# Designing a minibinder against a xylose isomerase domain protein

Our target was the xylose isomerase domain protein TIM barrel from Enterobacterales.

Target sequence: MKIKGLTISNIAWNNDENDAVLNILKKHGINALEVAPAKVVNNIQDFSDEEVFLYKNKMNDAGIVISSMQALLFGGPAGSIFGNKEESDAIQFHLSKIIHMAGLLGAERLVFGSPKNRLKNHISFNQAVEIAANFFRPLAVQAHNVGTMICIEPNPVYYGCDFVTDSEEAIELVNEINKPGFGVHLDLAGLRLSKEDVYKRISLLNTGIAHFHISEKDLAPIGIDIEAHKLACEGFKNASYQGWLSIEMKRSETPLQDIDASISLVKEMYRSILC

Starting minibinder: MFRSFRRRNPREYSEAEMEAIYEAYLELARREGRRPTLSLEDFKDLASFFGKFLTADEFLEYLGENYLR

Structure prediction before any mutation:
Amino acid sequence: MKIKGLTISNIAWNNDENDAVLNILKKHGINALEVAPAKVVNNIQDFSDEEVFLYKNKMNDAGIVISSMQALLFGGPAGSIFGNKEESDAIQFHLSKIIHMAGLLGAERLVFGSPKNRLKNHISFNQAVEIAANFFRPLAVQAHNVGTMICIEPNPVYYGCDFVTDSEEAIELVNEINKPGFGVHLDLAGLRLSKEDVYKRISLLNTGIAHFHISEKDLAPIGIDIEAHKLACEGFKNASYQGWLSIEMKRSETPLQDIDASISLVKEMYRSILC
Amino acid sequence: MFRSFRRRNPREYSEAEMEAIYEAYLELARREGRRPTLSLEDFKDLASFFGKFLTADEFLEYLGENYLR
């Protein structure tokens, strides 16, 4: 069994930089992307299957498969899954459209971060889990049917999140939903910020990890917390993870240079688990 | 398809409506010689979502497109 390889999230660049970044990816032998839905179509609130296929075909013609998606609510409805009926229904409907898009793209994993859209405030954790489970179950059924999986990303309190702030809470939600279309996402910087043991968490969760982000605090370019990357690599050596390793960083002041350097460093640090 | 399936006056399906839709789905499978792939439990989860947006006939069409083999 084998890790599928490296992919990279396109939140690190603007669409007008696609051609330059695709050349960098080709140089590094990276043939997969994680995409924000708002970068796939012109209007995330109103798009056609044909627009999605145009994007997919353009990427496939460049030798790129779409591994996964993130930033699922960007450009979409405001509000919280714990808000009033209008807010939660709008988010649920939006996510259903994104799941449809994922099926068309062939994206196998959908990262649900969105800490602002899931603030529970004075709702207890147990009540929040029940509400979130009812919210996600129909979406998880839809996701599985189209060959994808919604992956809840724990967001540490450091980023202002108050619901699913660590891997234990993520596991509890996943267990309550209990559908193959819903799983756990882990983010390396997130594990560090929540003070979780990176090595232990990765090796013990093992095949229970659905998707993984290689990241730095505040989505900085890769290369700051070298020890975290070593621990993650060692954890994966003792796991049977068969998914992607996805580089996540925000667009920097020098995006092409930082993307190129970040990929080079990730390939070096993780070489023992990459082919 | 999803972007165009809003009902003018959405409402959730009654229990009788859900039962009728599920029975129609199984009958559609039989008439077409196809295998239904959706469990009753998963059907109820989908119905809780689609009842907000689709008529019973639209939901049955969706089920036939997505949950028959």

Every structure and binding outcome here was computed, not measured.

## 1. L46V

Let's begin in the binder's second helix, where L46 rested against the target's V141. Replacing it with valine was predicted to diminish binding sharply, and the mutant had no reliable placement on the target. Valine is shorter and less comfortable in a helix, so it may have compromised both reach and local structure.

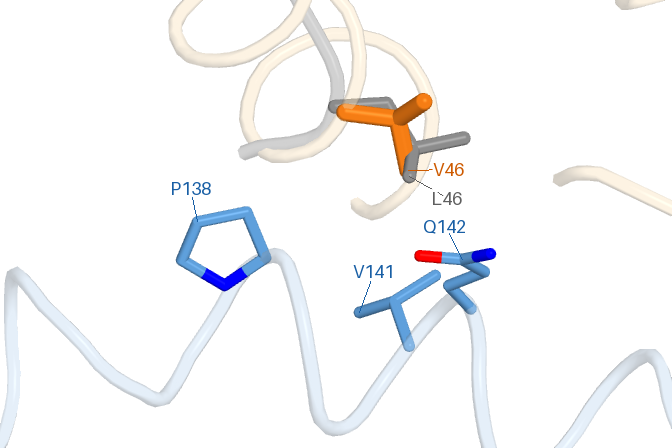
L46V near target P138, V141 and Q142, with the old side chain gray, the new one orange and target residues blue. The close-ups each come from a single predicted structure, whose polar contacts are dashed; the description keeps to bonds found in a majority of the models.

## 2. S14T

Binder S14, in a loop with no persistent target contact, became threonine. The predicted effect was strongly positive, and this mutant became the working design. T14 made no lasting contact either, but binder E12 gained a salt bridge to target K85. Perhaps the branched side chain restricted the loop in a way that positioned E12.

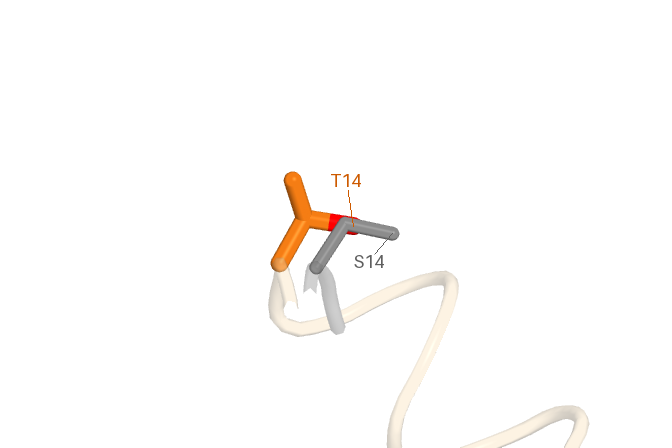
S14T, with no target residue near enough to draw.

## 3. F53Y

In the second helix, binder F53 lay against target F93. Tyrosine, which adds a hydroxyl to the ring, was predicted to boost binding, and the replacement was kept. Y53 still met F93, while binder R7 gained packing and a salt bridge with target D89, despite approaching the target's positive K85. Keeping the ring while gaining that pairing plausibly accounted for the benefit.

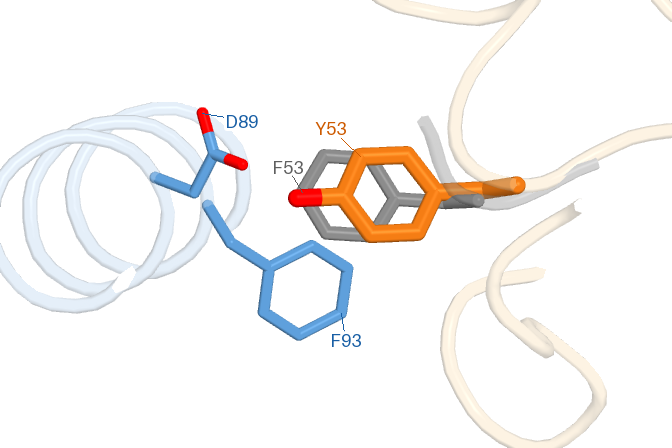
F53Y beside target D89 and F93.

## 4. N66E

Over in the third helix, binder N66 only grazed target N145. With glutamate there, the predicted effect was negative, so asparagine stayed. E66 did form a hydrogen bond to N145, but binder R7 lost its packing against target D89. Notice that a new hydrogen bond was no guarantee of progress: the loss elsewhere may have outweighed it.

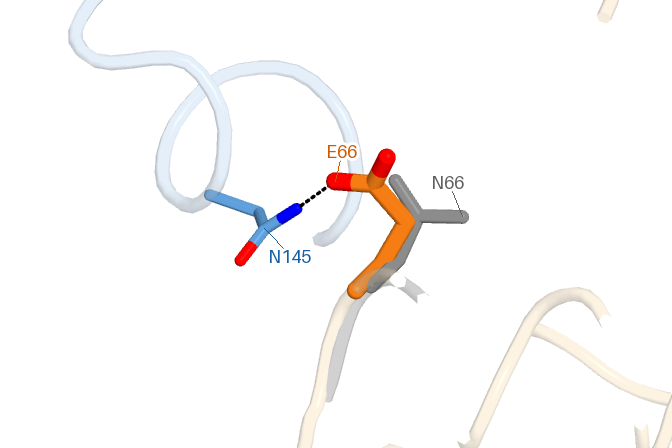
N66E beside target N145.

## 5. D45Y

D45, in the binder's second helix, leaned on target R137 and formed a salt bridge with target K179. Its replacement by tyrosine had a strongly negative predicted effect and was dropped. No dependable complex emerged, probably because a bulky neutral ring could not substitute for a small acid facing lysine.

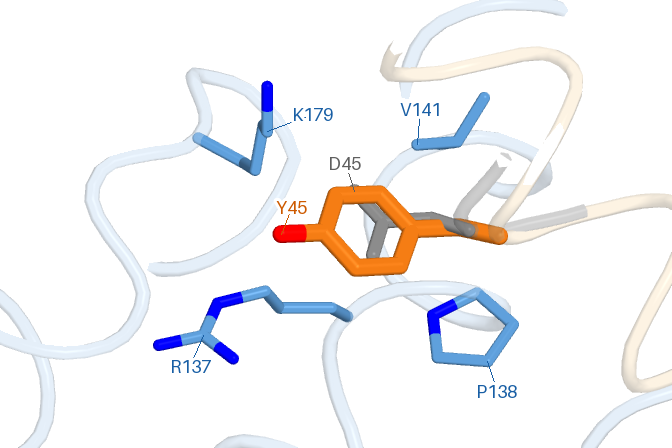
D45Y with target R137, P138, V141 and K179.

## 6. Y53R

What about arginine in place of binder Y53, the partner of target F93? This mutant was predicted to diminish binding greatly, and the working design kept tyrosine. Its position on the target was uncertain. Since phenylalanine and tyrosine both packed here, F93 seemed to prefer an aromatic neighbor to a flexible, charged one.

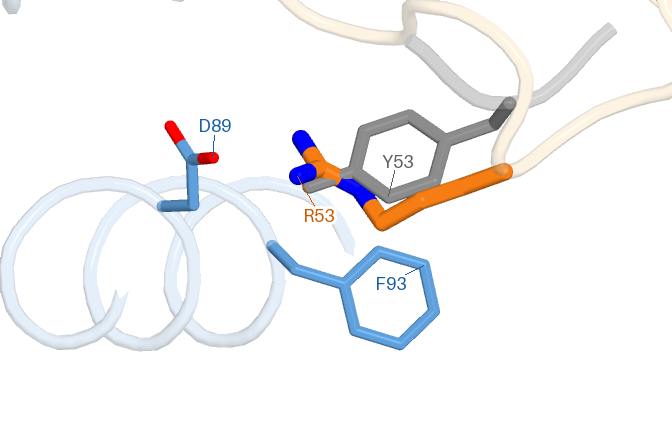
Y53R near target D89 and F93.

## 7. D42V

Binder D42, another second-helix acid, touched target V141 and paired with the charge of target K179. For valine, the predicted effect was strongly negative, so D42 remained. The mutant found no convincing way to dock. Valine might suit V141, but it cannot form a salt bridge, which was probably the greater need.

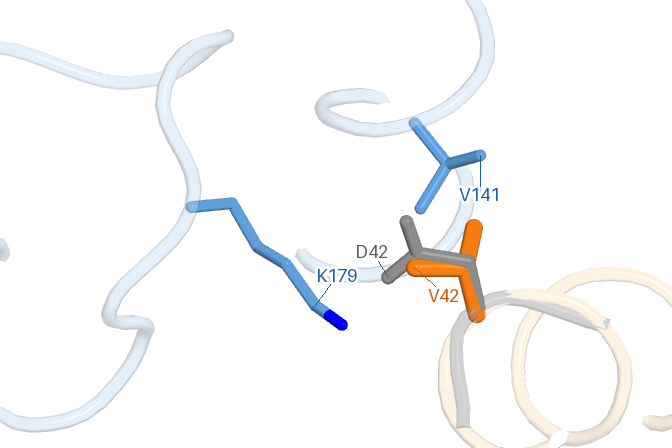
D42V laid onto the earlier design's pose, with target V141 and K179.

## 8. L38F

From a binder loop, L38 just brushed target V141. Phenylalanine there was predicted to diminish binding severely and was not kept. No trustworthy bound arrangement remained. So faint a contact hardly explained the loss, though the larger ring may have disturbed the binder's own packing.

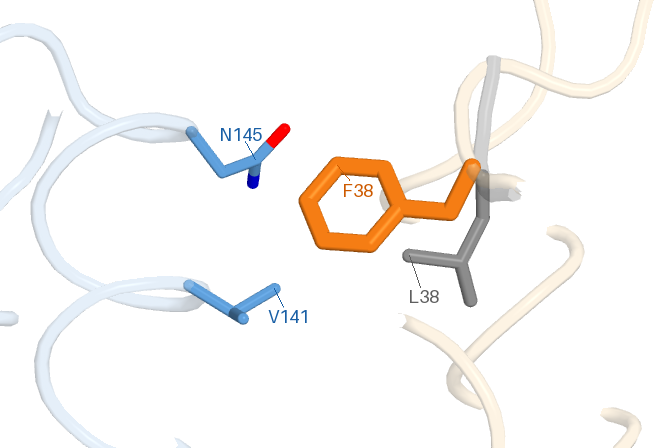
L38F superimposed on the earlier design's pose, near target V141 and N145.

## 9. Y67T

Near the binder's C terminus, loop residue Y67 sat against target N145. Threonine brought a large negative predicted effect, leaving the working design unchanged. T67 still touched N145, and binder L46 even gained contact with target Q142. However, binder R7 lost its packing and salt bridge with target D89, along with its proximity to target K85. Removing the ring may have shifted the whole binder.

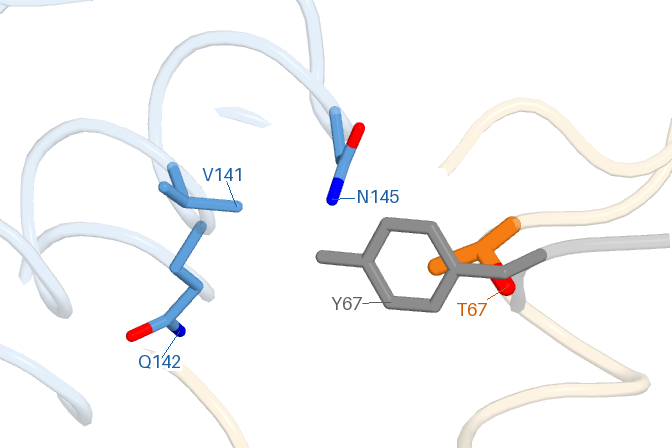
Y67T with target V141, Q142 and N145.

## 10. F49M

Back in the second helix, binder F49 nestled among target Q92, F93, S96 and P138. Methionine was predicted to diminish binding drastically, so phenylalanine stayed. The mutant could not be placed with confidence. Although methionine is also hydrophobic, this patch probably needed the broad, rigid face of a ring.

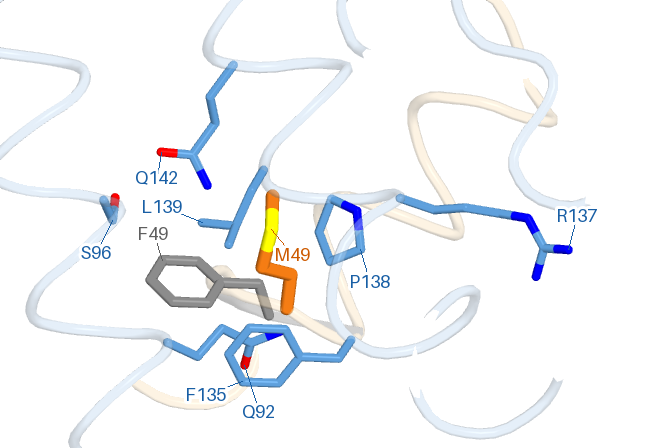
F49M laid onto the earlier design's pose, with target residues including Q92, S96, P138 and Q142.

## 11. L46F

We returned to binder L46, the neighbor of target V141, this time with phenylalanine. The predicted effect was strongly negative, and leucine was retained. The complex was poorly defined. With both smaller valine and larger phenylalanine disfavored, the position appeared to depend on leucine's particular shape.

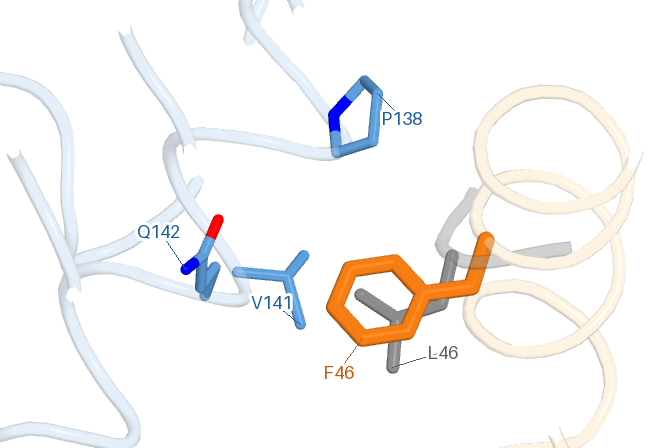
L46F near target P138, V141 and Q142.

## 12. K52H

Binder K52, in the second helix, packed and formed a salt bridge with target D89, hydrogen-bonded to target Q92, and lay near the like charge of target K85. Histidine was predicted to diminish binding steeply and was discarded. No clear binding mode survived. Being shorter and mostly neutral, histidine likely sacrificed more attraction than it relieved repulsion.

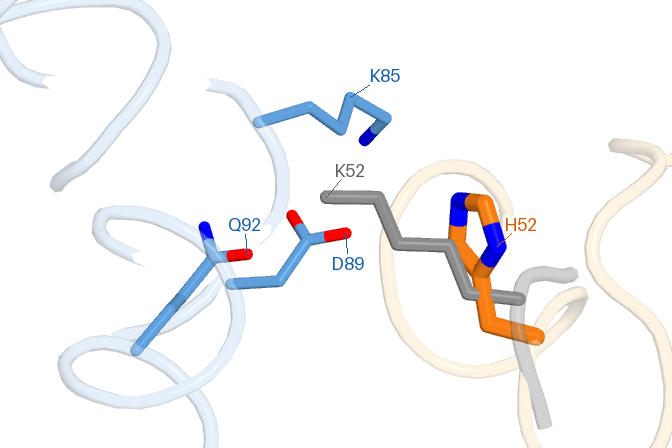
K52H among target K85, D89 and Q92.

## 13. D45W

Next, tryptophan replaced binder D45, which contacted target R137 and bridged to target K179. The predicted effect was heavily negative, so aspartate stayed. Like tyrosine, tryptophan left the docking unresolved. Both removed the charge and added bulk, and either change could have been responsible.

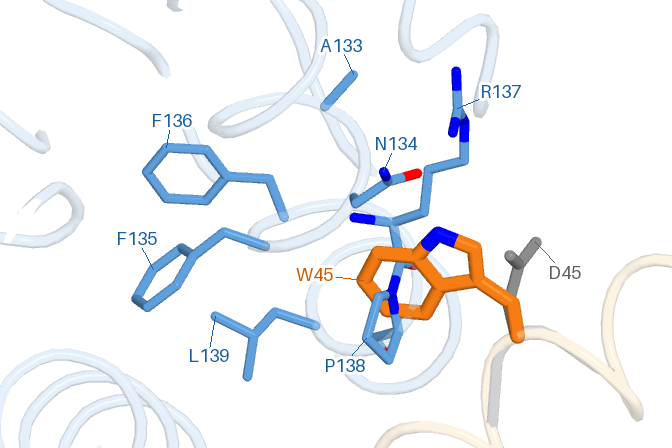
D45W overlaid on the earlier design's pose, with target residues including N134, R137 and P138.

## 14. L28R

In the binder's first helix, L28 had no consistent contact with the target. Arginine there was predicted to boost binding and joined the working design. R28 likewise had no stable target partner, but binder F49 gained packing against target Q142, while binder R7 stopped packing against target D89. The benefit was presumably indirect, and the contacts did not reveal its cause.

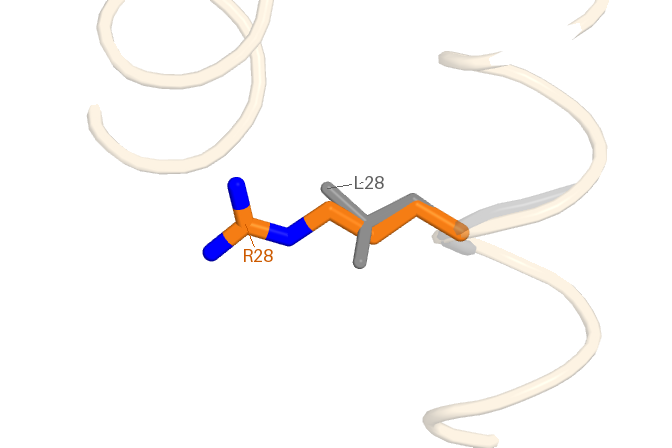
L28R, with no target residue within drawing distance.

## 15. M1V

The binder's first residue, M1, sat in a loop without any regular target contact. Valine produced a strongly negative predicted effect and was not carried forward. The mutant lacked a credible bound position, a result the contacts left unexplained.

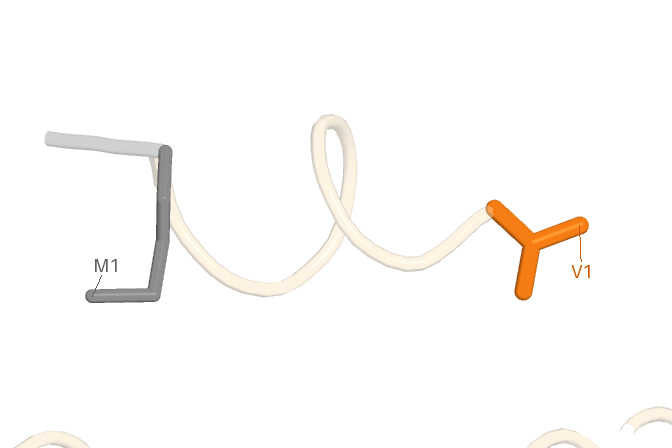
M1V laid onto the earlier design's pose, with no target residue close enough to show.

## 16. E41M

Binder E41, in the second helix, only skimmed target K179. Replacing it with methionine was predicted to diminish binding, and glutamate stayed. M41 made similarly marginal contact, so the cost may have come from losing a longer-range attraction to the lysine.

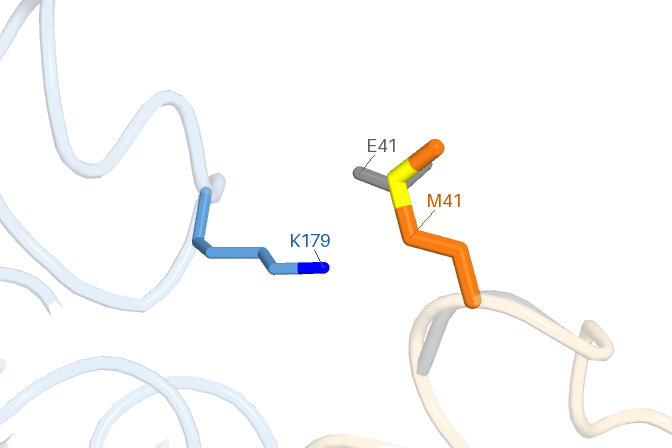
E41M beside target K179.

## What this target wanted from a binder

The best design overall carried S14T, F53Y and L28R, which together were predicted to boost binding greatly over the start and gave a confidently modelled interface.

Final minibinder: MFRSFRRRNPREYTEAEMEAIYEAYLERARREGRRPTLSLEDFKDLASFFGKYLTADEFLEYLGENYLR

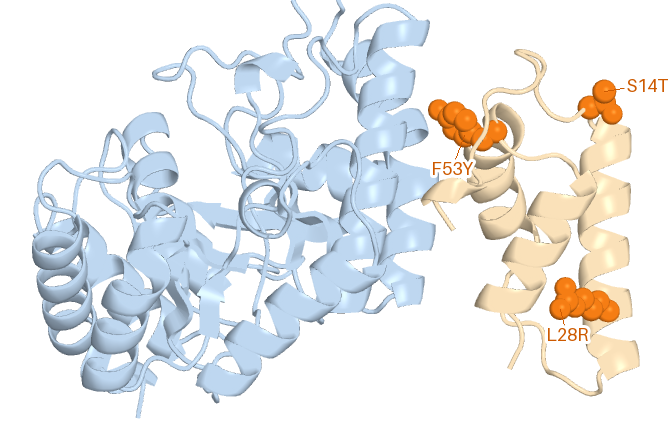
The final complex, with the target pale blue, the binder pale orange and side chains that differ from the start as orange spheres.

So what should you take away? The predictions favored a binder helix with a closely fitted hydrophobic center. That meant an aromatic F49 against target Q92, F93, S96, P138 and Q142, leucine at 46 against target V141, and a ring at 53, preferably tyrosine, against target F93. Complementary charges flanked this center: binder D42 and D45 paired with target K179, and binder K52 and the loop residue R7 with target D89.

Further out, the predictions favored keeping binder Y67 against target N145. Binder F2 covered target F93, S96, K97 and H100, binder F5 met target F93, and binder F50 met target Q142, although none of these phenylalanines was varied.

The predictions argued against trading the interface charges for neutral side chains, removing the rings at binder positions 49, 53 or 67, and resizing L46 or enlarging L38. Positions without lasting target contact deserved both attention and caution, since their predicted effects could be large in either direction.